User: The target is a phosphoesterase from unclassified Theionarchaea.

Target sequence: MLIGIIADTHDRLRVVEKALSLFKEKDITTVLHAGDFISPFVIPLFKDFHMYGTFGNNDGEKKGLLTKCNDIKATIQEYFCEVHLDNVDIAVTHGHIPSLLELLVNSHLYHVVVTGHTHSPEIKEGNPTMINPGECCGYLSSRCTVAIFDTQKRKGEIIEVI

Starting nanobody, numbered sequentially along the chain: QVQLVETGGGLVQTGGSLRLSCKASGRTSSIYIMGWFRQAPGKERDFVAKIDQFGVSTTYADSVKGRFTISRDNASNMVYLLMNNLKPEDTAVYYCAAGSELLFLRKPPPAFDYWGQGTQVTVSS

Reply: All structures and effects on binding here are computed, reflecting how a structure prediction model judges the interface rather than any measurement.

User: What does F54I do in the nanobody's CDR2?

Reply: It gives a predicted loss. Phe54 rests against the target's His50, Tyr52 and Lys73, whereas the isoleucine variant cannot be placed with confidence. A flat ring probably fits these neighbors better than a shorter, branched side chain, so greasiness alone seems insufficient.

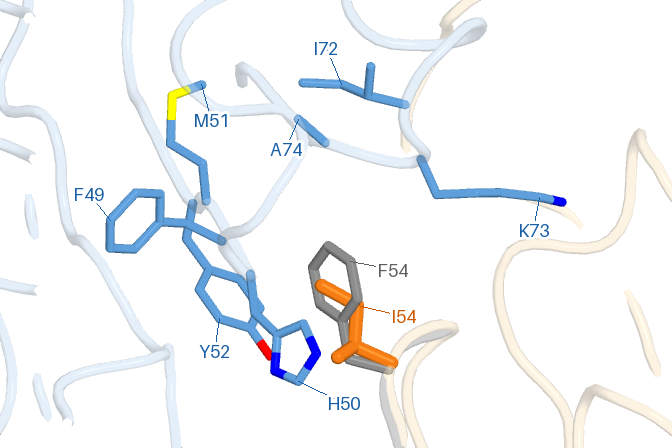
F54I overlaid on the parent pose near target His50, Tyr52 and Lys73, with the old side chain gray, the new one orange and target residues blue. In every panel, a dashed line is a polar contact in that particular model; only those that persist from model to model count as bonds in the text.

User: What about Y32E in CDR1?

Reply: This edit is expected to reduce affinity. Tyr32 hydrogen-bonds to the target's Asn70 and lies against its Lys73 and Thr75. With glutamate, no reliable binding arrangement emerges. A negative charge near lysine might look attractive, but it apparently cannot make up for the ring's broad surface.

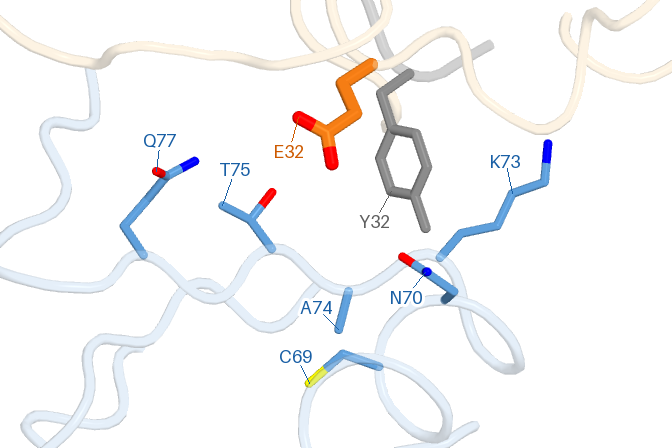
Y32E beside target Asn70, Lys73 and Thr75.

User: How do D52P, F54W and T58S fare together in CDR2?

Reply: The result is a predicted loss, with the nanobody's placement uncertain. Proline cannot make the hydrogen bond from the binder's Asp52 to the target's Tyr52, and tryptophan may crowd the space Phe54 occupies. Thr58 only grazes target His84. No single edit can be blamed, and the starting design remains the parent sequence.

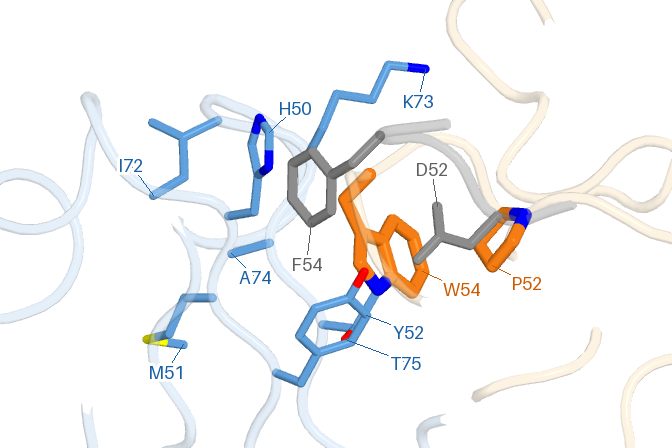
F54W and D52P overlaid on the parent pose near target His50, Tyr52 and Lys73.

User: And S57M in CDR2, with L102M and L103F in CDR3?

Reply: These bring a predicted gain, and all three enter the parent sequence. Ser57 hydrogen-bonded to the backbone of target His84; Met57 instead settles against target Tyr52 and Val83, plausibly a good match for a flexible, nonpolar chain. Met102 touches target Thr75 more lightly than leucine did, and position 103 still just brushes target Gln77.

Elsewhere, the binder's Gln53 gains a hydrogen bond to target Thr75 and its Arg106 leans on target Glu82. Its Tyr32 and Asp52 lose their packing with target Thr75 and Tyr52, respectively. The credit belongs to the edits as a set.

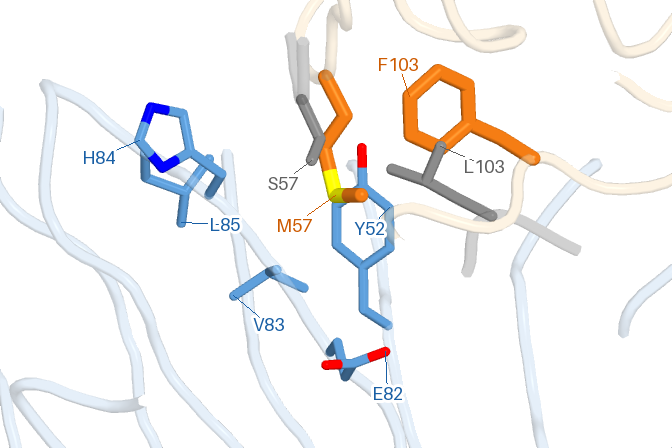
S57M and L103F, shown with target Tyr52, Val83 and His84.

User: What happens with I31E, M57Y and F103S?

Reply: Affinity is expected to fall sharply, and the modelled complex becomes unreliable. A rigid tyrosine may not fit where Met57 meets target Tyr52 and Val83. Ile31 bonds to target Lys73 through its backbone, which glutamate could in principle also do, and Phe103 hardly reaches target Gln77. Position 57 is therefore a reasonable suspect, though unproven.

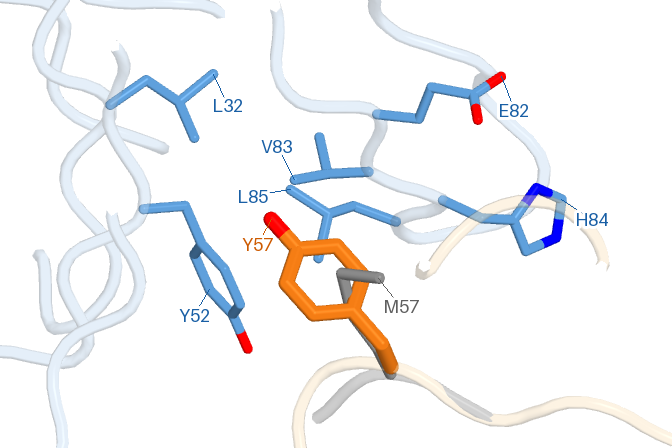
M57Y overlaid on the parent pose near target Tyr52, Val83 and His84.

User: What is the effect of L105N in CDR3?

Reply: A large predicted loss follows. In the parent sequence, Leu105 lies against the target's Glu82 and His84; with asparagine there is no dependable pose. Those neighbors are polar, but they also offer carbon and ring surfaces, which a nonpolar side chain probably covers better than an amide.

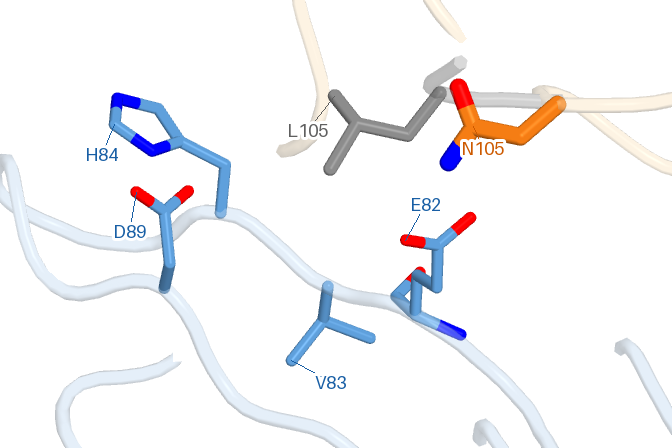
L105N overlaid on the parent pose near target Glu82, Val83 and His84.

User: How does S29L do in CDR1?

Reply: It is expected to reduce affinity greatly. Ser29 hydrogen-bonds to target Lys73 through its backbone, and the leucine variant has no convincing placement. Since leucine keeps the same backbone atoms, the contact alone does not explain this. A small side chain may help the loop hold the necessary shape.

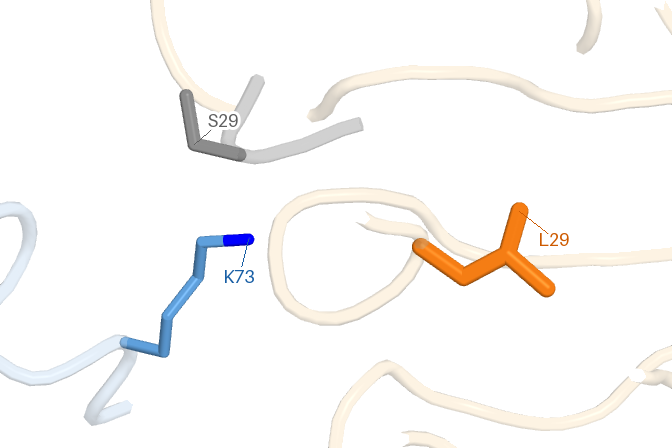
S29L overlaid on the parent pose near target Lys73.

User: What about Y32P, V56T and R106S, one in each CDR?

Reply: Together they cause a large predicted loss and leave the binding mode unresolved. Proline removes the Tyr32 side chain that engages target Asn70 and Lys73. Threonine adds polarity where Val56 meets target His50. Serine lacks the reach and charge of Arg106, which forms a salt bridge with target Glu82 and both contacts Leu109 and hydrogen-bonds to its backbone. Any of these could contribute.

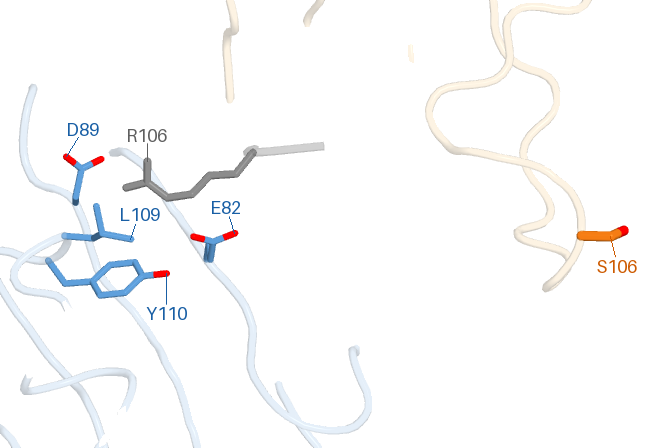
R106S overlaid on the parent pose near target Glu82, Asp89 and Leu109.

User: And T28S and S29W, combined with D52M?

Reply: The predicted loss is large, again without a trustworthy pose. Thr28 only skims target Lys73. Tryptophan puts bulk at Ser29, where leucine alone was already costly, and methionine cannot reproduce the hydrogen bond from binder Asp52 to target Tyr52. Either of those two is a plausible cause.

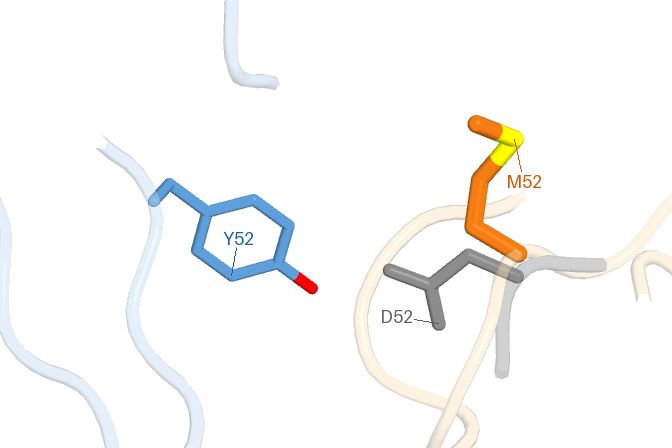
D52M overlaid on the parent pose near target Tyr52.

User: What does T59L do in CDR2?

Reply: It is expected to enhance affinity and is kept in the parent sequence. Neither threonine nor leucine makes lasting contact with the target here, so the contacts do not explain the result. An indirect effect on the loop is possible.

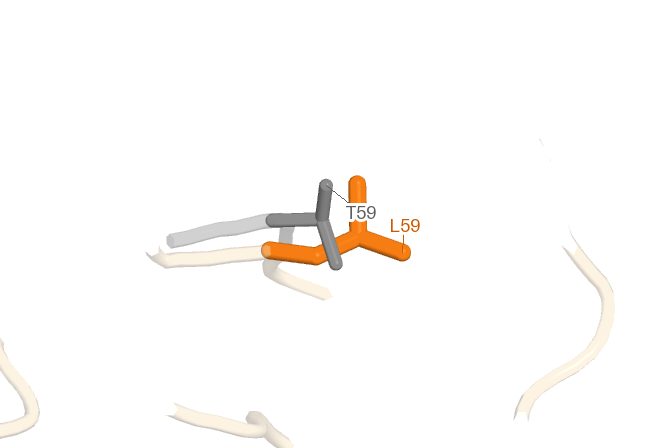
T59L, with no target residue close enough to be drawn.

User: How does F54N fare with L105Y?

Reply: The pair yields a predicted loss. Asn54 still touches target His50 and hydrogen-bonds to Tyr52 and the Lys73 backbone, but gives up the ring's packing on those two. Tyr105 leaves target Glu82 and His84 for a hydrogen bond to Gln77. The binder's Phe103 also gains contact with target Gln77, and its Arg106 a salt bridge with target Asp89.

However, CDR1 loses the hydrogen bonds from Ser29 and Ile31 to target Lys73, and from Tyr32 to target Asn70. The new polar contacts apparently do not repay the lost packing and loosened CDR1.

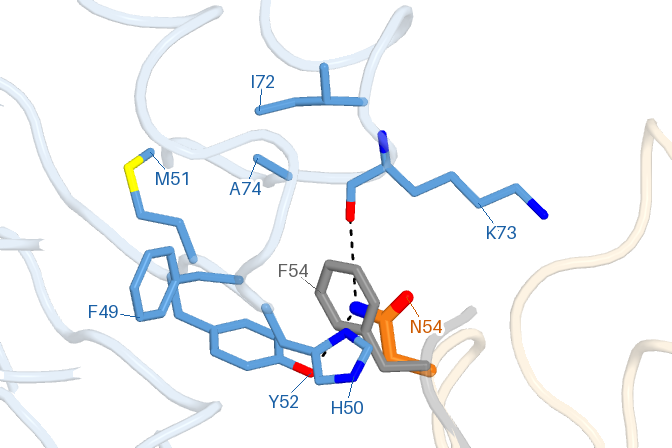
F54N beside target His50, Tyr52 and Lys73.

User: What about Q53H in CDR2 with F104I in CDR3?

Reply: This variant is expected to reduce affinity. Gln53 hydrogen-bonds to target Thr75 and the backbone of Lys73; histidine keeps only the packing on Lys73, perhaps because its ring cannot place polar atoms as the amide does. Ile104 largely loses the contact Phe104 had with target Gln77. The binder's Ile31 also loses its backbone bond to target Lys73, while its Arg106 gains contact with target Leu109.

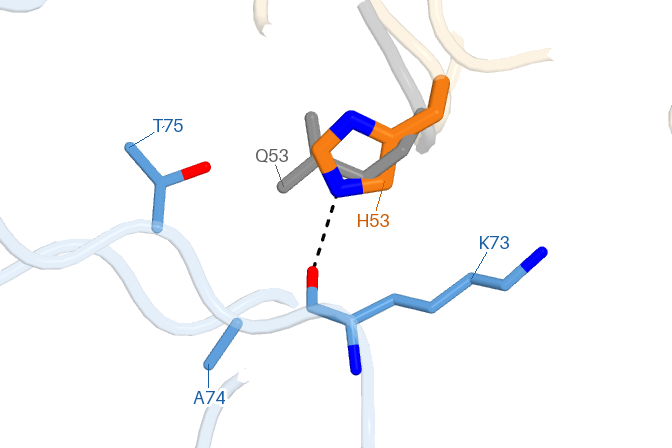
Q53H beside target Lys73, Ala74 and Thr75.

User: And F104I with D113A, also in CDR3?

Reply: Predicted binding is essentially unchanged, so the parent sequence stands. Ile104 only brushes target Gln77 and Glu82, position 113 stays off the interface, and the binder's Arg106 gains a salt bridge with target Asp89. F104I seems tolerable, which points to Q53H as the likelier cause of the previous loss.

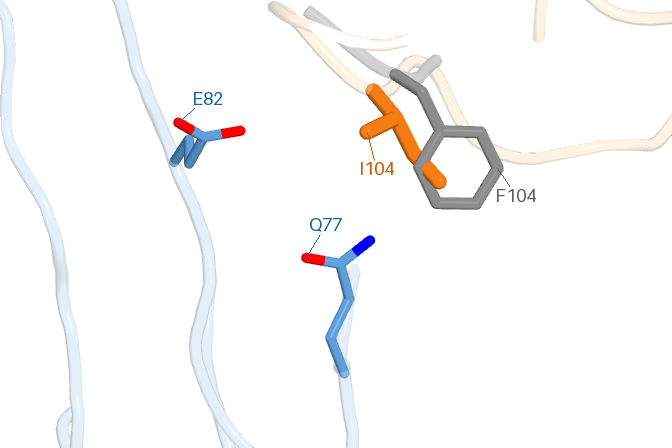
F104I beside target Gln77 and Glu82.

User: What comes of S30T in CDR1 with R106Y?

Reply: Little change in affinity is expected, and neither edit is kept. Position 30 loses a faint touch on target Lys73. Tyr106 gives up arginine's salt bridge and only grazes target Glu82, while contact with target His84 passes from the binder's Leu105 to its Met57. The salt bridge thus appears dispensable in this setting.

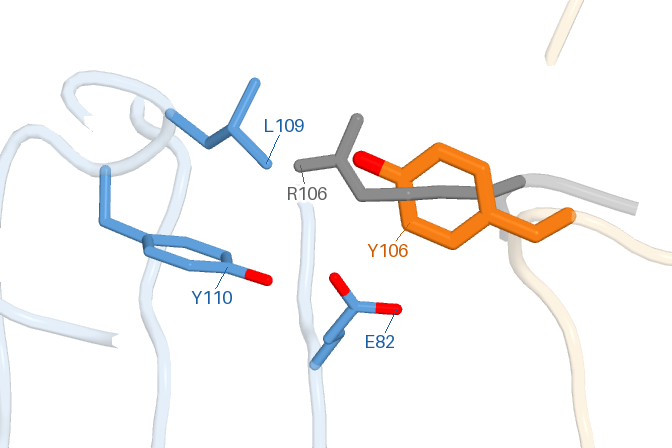
R106Y beside target Glu82, Leu109 and Tyr110.

User: What do Y32W and L105P do?

Reply: They produce a predicted gain, and both join the parent sequence. Trp32 gives up tyrosine's hydrogen bond but spreads over target Asn70, Lys73 and Ala74. Pro105 keeps leucine's contacts with target Glu82 and His84 and adds Val83; its ring may also steady CDR3.

The binder's Met57 now reaches target His84, and its Arg106 adds a salt bridge with target Asp89 and contact with Leu109. Broader packing is a plausible explanation, though the two edits cannot be separated.

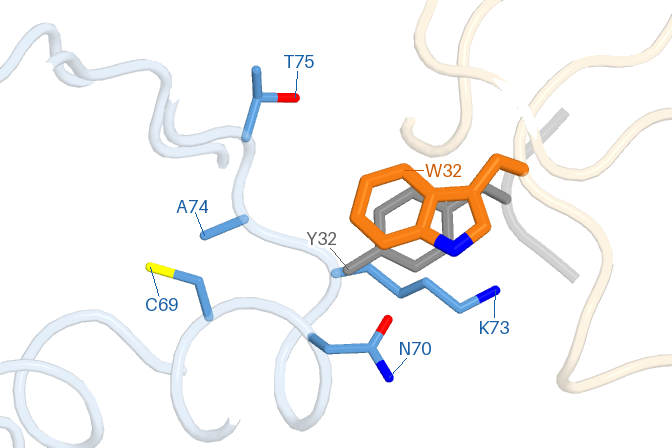
Y32W beside target Asn70, Lys73 and Ala74.

User: Which design is best overall?

Reply: The one carrying Y32W, S57M, T59L, L102M, L103F and L105P. It represents a large predicted gain over the start, with moderate confidence in the modelled interface.

Its sequence: QVQLVETGGGLVQTGGSLRLSCKASGRTSSIWIMGWFRQAPGKERDFVAKIDQFGVMTLYADSVKGRFTISRDNASNMVYLLMNNLKPEDTAVYYCAAGSEMFFPRKPPPAFDYWGQGTQVTVSS

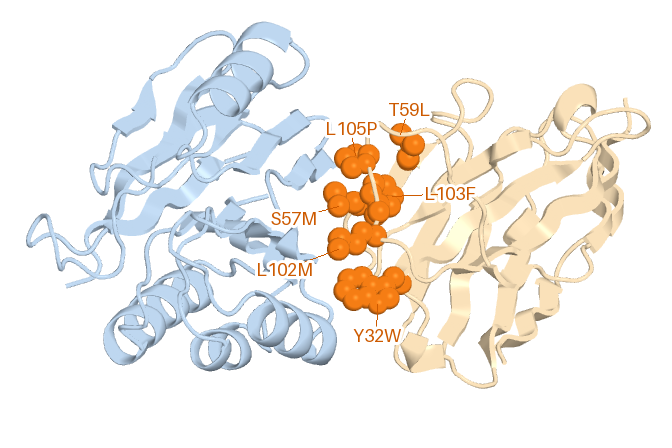
The whole final complex, with the target pale blue, the binder pale orange and side chains that differ from the start as orange spheres.

User: What does this target want from a binder?

Reply: The predictions favor close packing around target Lys73 and the nearby His50 and Tyr52, and along the strand from Glu82 to His84. On the binder, that means a large aromatic at 32, phenylalanine at 54, and nonpolar side chains at 57 and 105, with methionine and proline in the best design.

They also favor keeping a small serine at 29, the CDR1 backbone bonds to target Lys73, and glutamine at 53 for its hydrogen bonds. Binder Asp52 and Val56 contact target Tyr52 and His50, respectively, though neither was varied alone. Binder Arg106 pairs with target Glu82 and Asp89, but positions 104 and 106 appear to have some latitude. Leucine at 59 is favored for unclear reasons.

The predictions argue against bulk at binder position 29, glutamate at 32, isoleucine at 54 and asparagine at 105. More broadly, they disfavor giving up the packing at 54 and 105 for polar contacts, even where the target's surface looks polar.